Mutating a nanobody against IbaG

The target is the BolA family iron metabolism protein IbaG: METNEIKDVLMQALALDEVHVTGDGSHFQAIVVGELFAGMSRVKKQQTVYAPLMEYIADNRIHALSIKAYTPEEWQRDRKLNGF

The starting binder is a nanobody, numbered sequentially along its chain: EVQLVESGGGLVQPGGSLTLSCAASGSISGIVHMAWYRQAPGKKRELVAGIYDNGVIGYMDSVKGRFTISRDNAKNSVYLQMNSLRAEDTAVYYCAAISIGRIPKMYWGQGTLVTVSS

Computed backbone of the complex, before any changes:
């Protein structure tokens, strides 16, 4: 599965301000930014992002997915630390 | 499992109004997001409006100011009030939900047809 396809699925399924996907075709990392994550636990954030992608995980088009989910306020802080 | 049942579609003149309803049943305690999508013939399904359990609401640009999503937590239902309807709003409207728990999953209703014609 391509990184652009994962980005498109996430942008279409969730109210996100930013999506950054990297990967090698089977193992992926996604950074997602959106106000919907406010008040969510780490596990809830991850499950919310997995839900629209579960079909691709189940049929092995995604073998591994690492997620970093932020509110816009959290991302403002963390983007500086990550060189954004 | 989550079941979603849409209602309220129909035929309406341009400038008219409709209210869509979606009732959720089954394993509903894990629902964190409910949304309306639409798909016109030959077009891609698109997110129209969504509401999250923390109160965050999003709309696509072309419906802002005309459509309002709301939620009745006691009835596990979401509503889409559609005002000032236009021909381009003609589509099958789908209710969708994201449920989390042991297996996170996205659920879809069967759809309700909205036709806006003069």
């Amino acid at each position: 599965m391509e990184t652009n396809e994962i980005k498109d699925v996430l942008m279409q399924a969730l109210a996100l301000d930013e999506v950054h996907v990297t990967g090698d075709g089977s193992h992926f990392q996604a950074i997602v930014v959106g106000e919907l994550f406010a008040g969510m636990s780490r596990v809830k954030k991850q499950q919310t992002v997995y839900a629209p992608l579960m079909e691709y995980i189940a049929d092995n088009r995604i073998h591994a997915l690492s997620i970093k989910a932020y509110t816009p306020e959290e991302w403002q802080r963390d983007r500086k630390l990550n060189g954004f | 499992e989550v079941q979603l049942v849409e209602s309220g579609g129909g035929l309406v003149q341009p400038g008219g109004s409709l209210t869509l309803s979606c009732a959720a049943s089954g394993s509903i305690s894990g629902i964190v997001h409910m949304a309306w999508y639409r798909q016109a013939p030959g077009k891609k399904r698109e997110l129209v409006a969504g509401i999250y359990d923390n109160g965050v609401i999003g709309y696509m640009d072309s419906v802002k100011g005309r459509f309002t999503i709301s939620r009745d937590n006691a009835k596990n239902s979401v509503y889409l009030q559609m005002n000032s309807l236009r021909a381009e709003d003609t589509a099958v409207y789908y209710c969708a939900a994201i449920s989390i728990g042991r297996i996170p999953k996205m659920y879809w209703g069967q759809g309700t047809l909205v036709t806006v014609s003069s």

Every structure and effect described here comes from computational prediction rather than measurement.

We begin with P104V, in the binder's CDR3, where the proline rests against target Q47, Y50, A51 and M54. Relative to the starting design, P104V is predicted to be detrimental to binding. The variant has no reliable placement on the target, so we can only infer that proline's ring fits this helix or holds the loop in shape. The start remains our working design, which changes only when a variant improves on it.

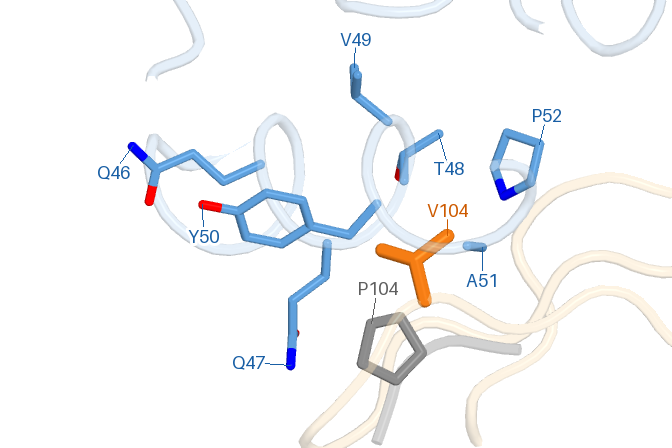
P104V laid onto the earlier pose near target Q47, Y50 and A51, with the old side chain gray, the new one orange and target residues blue. Each close-up shows one of several predicted models, with close polar atoms joined by dashes; some don't hold up in repeat predictions, and the text doesn't count them.

D53N changes a CDR2 aspartate that forms a salt bridge with target K44. In this variant, predicted recognition of the target is poorer than in the working design. N53 has no steady partner, binder V32 loses target K44, and binder V56 loses target L36, although binder N54 gains a hydrogen bond to the backbone of target E35. Asparagine is nearly the same size as aspartate, so the missing charge is the likely cause.

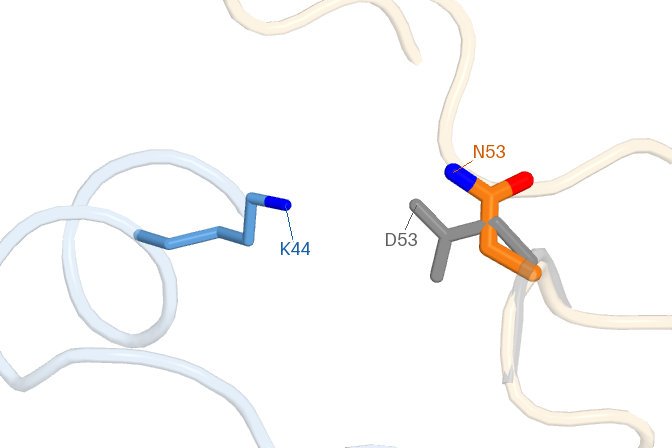
D53N beside target K44.

I98N/K105Y alters two CDR3 residues at target A51: I98 packs against it and K105 only grazes it. Predicted affinity drops sharply relative to the working design. No dependable bound structure emerges. A polar amide may suit the alanine's methyl group poorly, but the tyrosine could also be responsible.

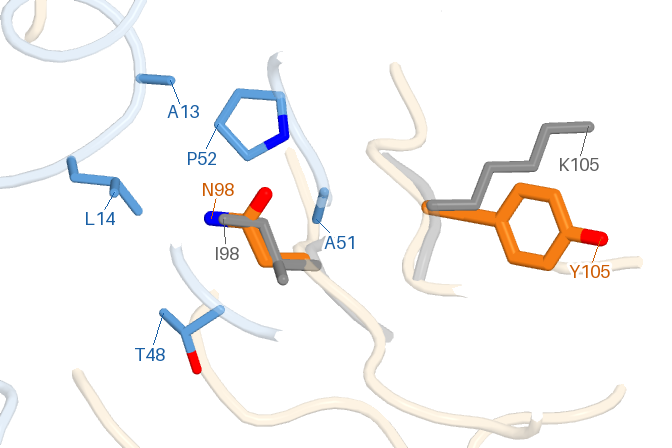
I98N/K105Y near target T48, A51 and P52.

V56H/I100H replaces a CDR2 valine lying against target E35 and L36, and a CDR3 isoleucine lying against target K44 and Q47. For binding, the pair is predicted to be strongly detrimental. The new contacts are uncertain. Flat, polar histidine may be a poor substitute for aliphatic packing at either site.

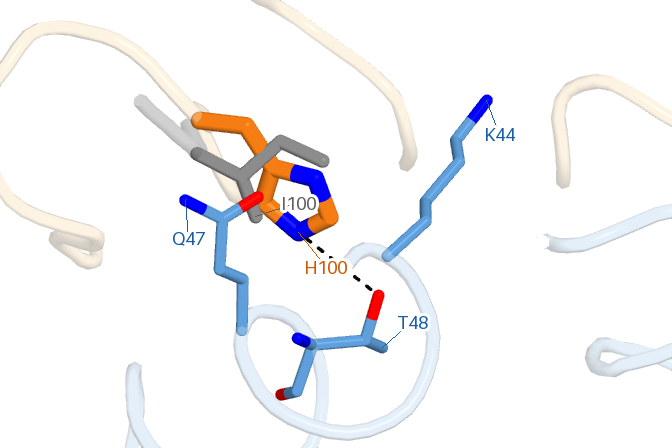
I100H with target K44, Q47 and T48.

R102I/P104L changes a CDR3 arginine that brushes target Q47, along with the proline seated on the same target helix. The variant is modelled as a far worse binder than the working design. It finds no convincing pose, echoing P104V and fitting a need for proline, though R102I may contribute.

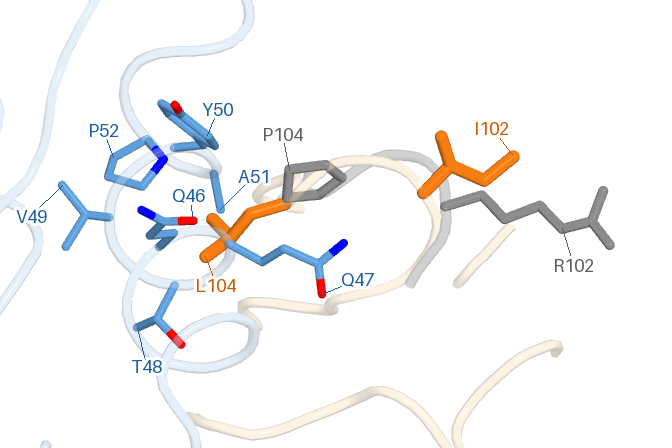
R102I/P104L laid onto the earlier pose, along target Q46 to P52.

G58S/R102G pairs a change at CDR2 G58, which has no steady target contact, with removal of that arginine's side chain near target Q47. Relative to the working design, the pair is predicted to be beneficial. S58 lightly touches target A15, while G102 makes no lasting contact. These small differences do not explain the gain, and neither mutation can be credited alone. Both enter the working design.

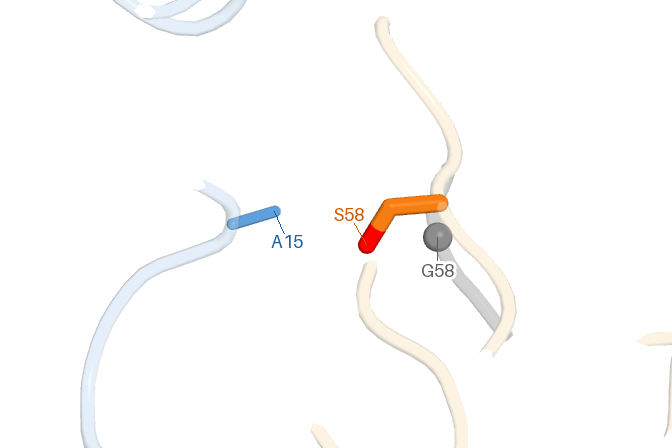
G58S beside target A15.

I98L swaps the CDR3 isoleucine on target A51 for its isomer. Predicted recognition is about equal to that of the working design. L98 keeps target A51 and also reaches target T48, suggesting that a similar aliphatic side chain is tolerated. The added contact brings no clear advantage, and I98 stays.

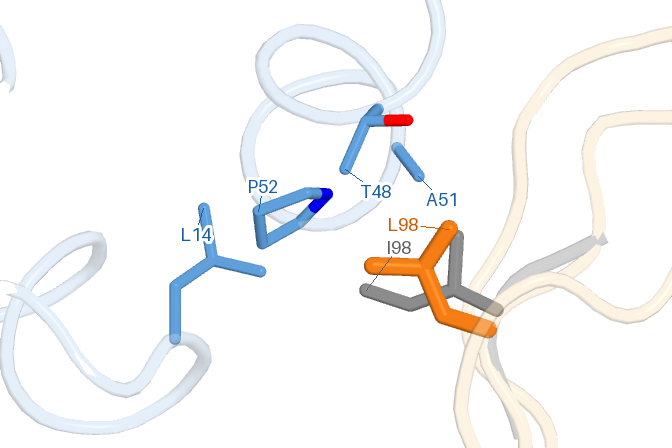
I98L among target L14, T48, A51 and P52.

V32F/H33L moves to CDR1, where V32 packs against target K44 and H33 skims target A13 and L14. Computed affinity falls far below that of the working design. F32 contacts target L36, M40, K44 and T48, while L33 keeps the histidine's light contacts. Touching more of the target need not mean fitting better, and the ring may crowd the area around that lysine.

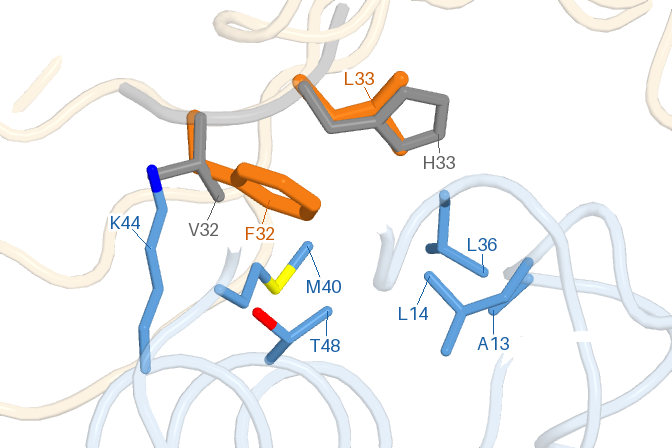
V32F/H33L with target A13, L14, L36, M40, K44 and T48.

Y52F/I100A trims two side chains. In CDR2, Y52 hydrogen-bonds to the backbone of target A15 and packs against target A15 and L36, while binder I100 lies on target K44 and Q47. For binding, the combination is expected to be detrimental. F52 retains only target L36, and A100 only target Q47. Binder I103 also loses target M54, although binder I98 gains target L14 and the backbone of binder G102 hydrogen-bonds to target Q47. Either the lost hydroxyl or the reduced packing could account for the decline.

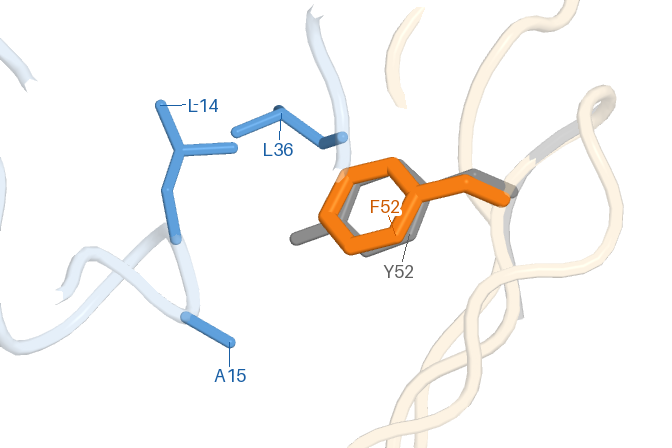
Y52F near target L14, A15 and L36.

Y52F/I98F again removes the hydroxyl that bonds to target A15, and enlarges the residue on target A51. This variant is predicted to bind far worse than the working design. Its position on the target is unresolved. Phenylalanine may be too bulky at binder position 98, where leucine fits, but its effect cannot be separated from that of Y52F.

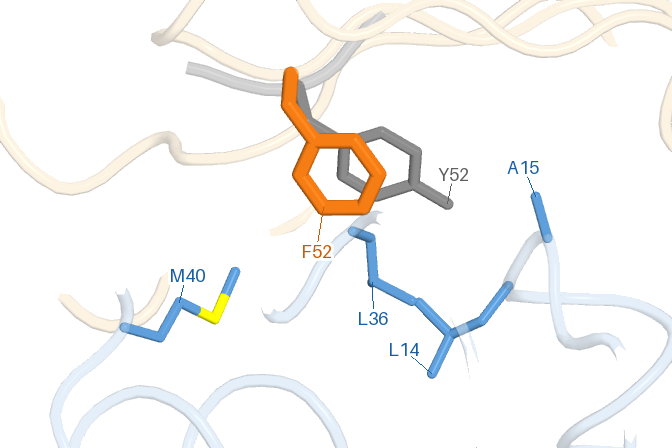
Y52F laid onto the earlier pose near target L14, A15, L36 and M40.

N54E/P104M replaces the CDR2 asparagine that hydrogen-bonds to the backbone of target L36 and A38, plus the CDR3 proline on the target helix. Relative to the working design, the pair is predicted to be very detrimental. There is no trustworthy pose to inspect. Glutamate's carboxylate cannot donate hydrogen bonds as the amide does, which may compound the loss of proline.

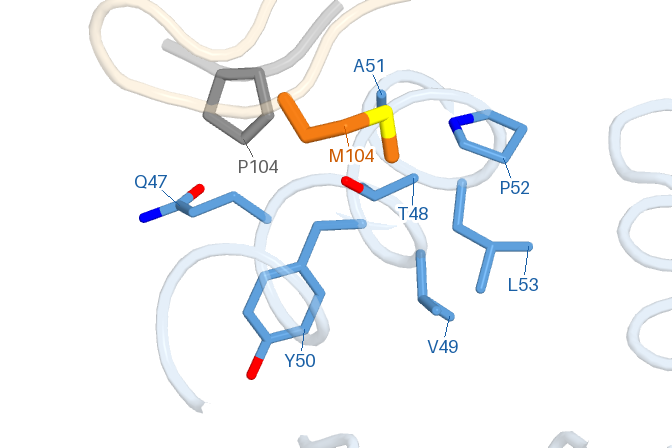
P104M laid onto the earlier pose near target Q47, Y50 and A51.

V56R/M106Y changes the valine on target E35 and L36, and a CDR3 methionine that contacts target A13 and P52. Modelled recognition is much poorer than in the working design. The binder cannot be placed with confidence. Both replacements are bulkier, so either might overfill its site.

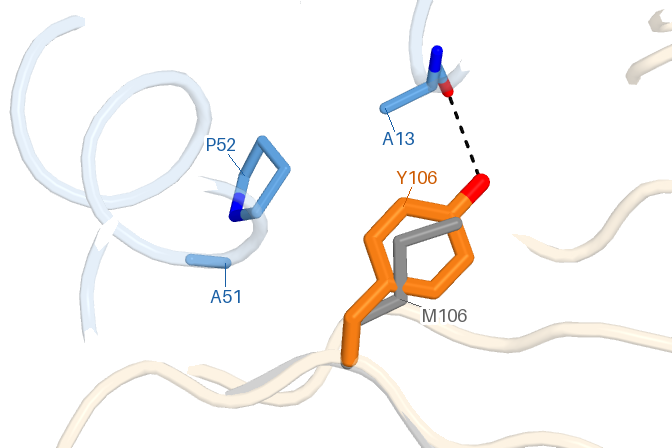
M106Y with target A13, A51 and P52.

Y52W changes only the tyrosine that bonds to target A15 and leans on target L36. Predicted affinity decreases greatly relative to the working design. No reliable complex results. Tryptophan is larger and lacks the hydroxyl, so an aromatic ring alone is apparently not enough, a reading consistent with both variants containing Y52F.

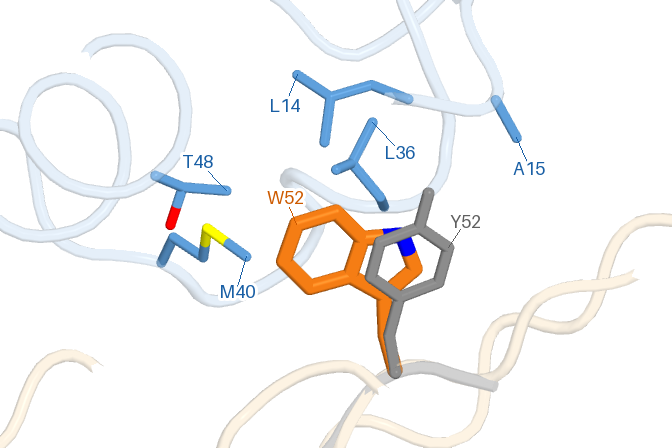
Y52W laid onto the earlier pose near target L14, A15 and L36.

I100F/M106I alters the isoleucine on target K44 and Q47 and the methionine on target A13 and P52. For binding, these CDR3 mutations are computed to be detrimental. The binder adopts a different pose, with F100 against target Q47 and Y50, and I106 just reaching target M54, E55 and A58. The new shapes may not support the original packing.

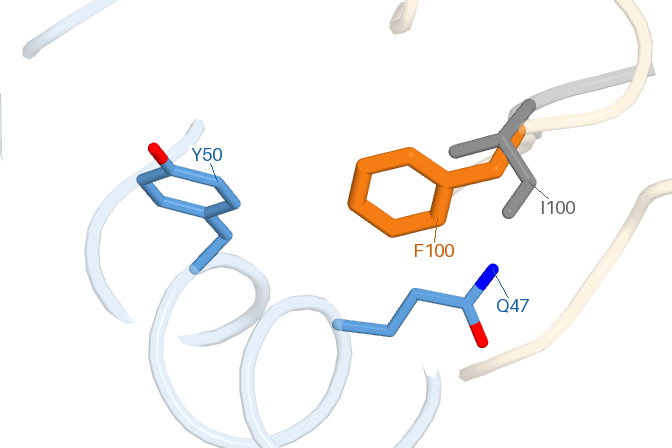
I100F near target Q47 and Y50, with the old binder laid onto the new pose.

D53S/S58T changes the CDR2 aspartate paired with target K44 and the serine that grazes target A15. The variant is expected to be a much worse binder than the working design. Its contacts cannot be read reliably. Losing the salt bridge is a plausible cause, as with D53N, though threonine may add to the cost.

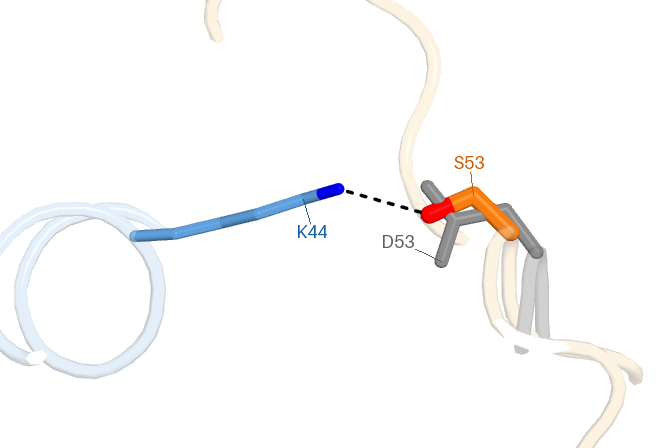
D53S beside target K44.

I98P/P104M puts a proline at the CDR3 position facing target A51 and removes the one against target Q47, Y50, A51 and M54. Relative to the working design, this is predicted to harm binding severely. The bound arrangement is uncertain, as in every variant lacking P104. Proline restricts the backbone, so either mutation could reshape the loop.

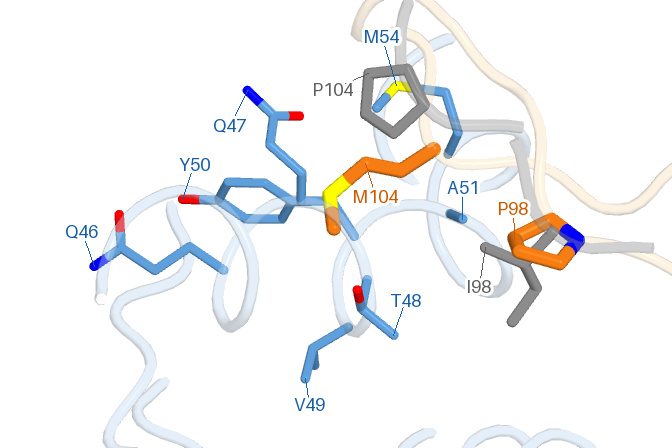
I98P/P104M laid onto the earlier pose near target Q47, Y50, A51 and M54.

H33L on its own replaces the CDR1 histidine that skims target A13 and L14. Predicted recognition improves over the working design, and the mutation is kept. L33 touches the same residues just as lightly, so the contacts offer no explanation, although leucine may suit these nonpolar neighbors better. The result also points to V32F as the damaging half of V32F/H33L.

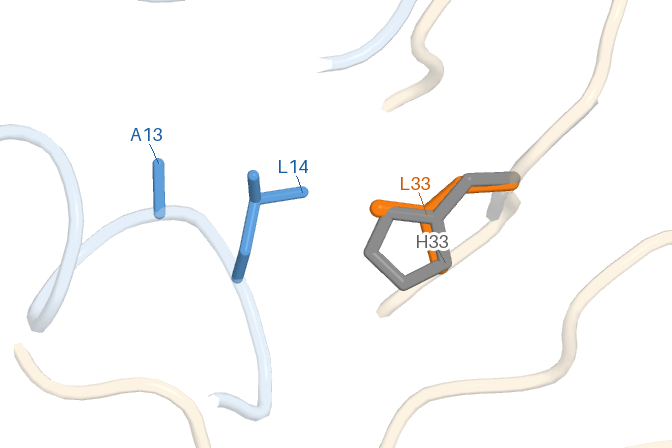
H33L beside target A13 and L14.

S99N/K105R changes two CDR3 residues: S99 has no steady target contact, and K105 brushes target A51. Predicted affinity increases relative to the working design, and both mutations are carried forward. N99 still lacks a partner and R105 still only brushes that alanine. An effect on loop shape is possible, but the contacts reveal neither the cause nor which mutation matters.

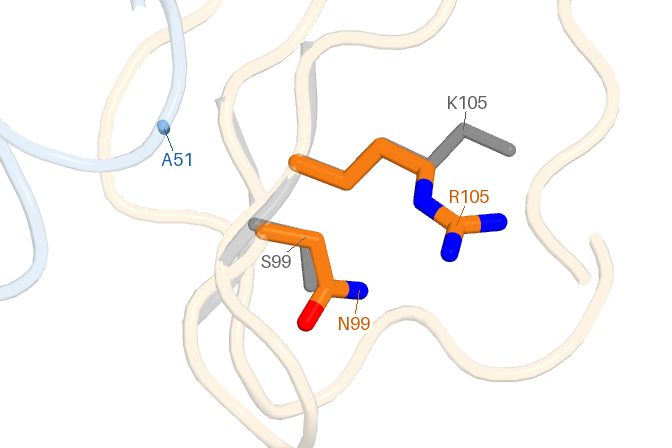
S99N/K105R with target A51.

The best design overall carries H33L/G58S/S99N/R102G/K105R and is predicted to bind far better than the start, with a confidently modelled interface.

Its sequence is: EVQLVESGGGLVQPGGSLTLSCAASGSISGIVLMAWYRQAPGKKRELVAGIYDNGVISYMDSVKGRFTISRDNAKNSVYLQMNSLRAEDTAVYYCAAINIGGIPRMYWGQGTLVTVSS

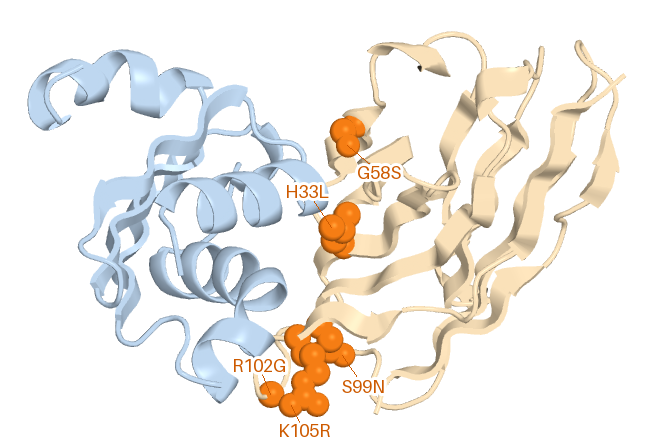
The whole final complex, with the target pale blue, the binder pale orange and side chains that differ from the start as orange spheres.

Against IbaG, the predictions favor a CDR2 with a negative charge at position 53 for target K44, and tyrosine at 52 to bond to the backbone of target A15 and pack against target L36. In CDR3 they favor proline at 104 on the target helix spanning Q47 to M54, and isoleucine or leucine at 98 against target A51. They also support keeping the binder's hydrogen-bonding N54 and nonpolar V56, I100 and M106, though these are changed only in paired mutations. In the final model, binder I103 meets target M54, and the framework contributes too: binder Y37 engages target A13, binder L47 lies on target L14 and A15, and the binder's own K44 forms a salt bridge with target D8. No variant tests those positions.

The predictions disfavor removing the binder's charge at 53, replacing its proline at 104, or putting larger aromatic side chains at 32 or 52. All the predicted gains come from binder positions with little or no target contact: leucine at 33, serine at 58 together with glycine at 102, and asparagine at 99 together with arginine at 105. The favored approach is to preserve the main contacts and vary the residues beside them.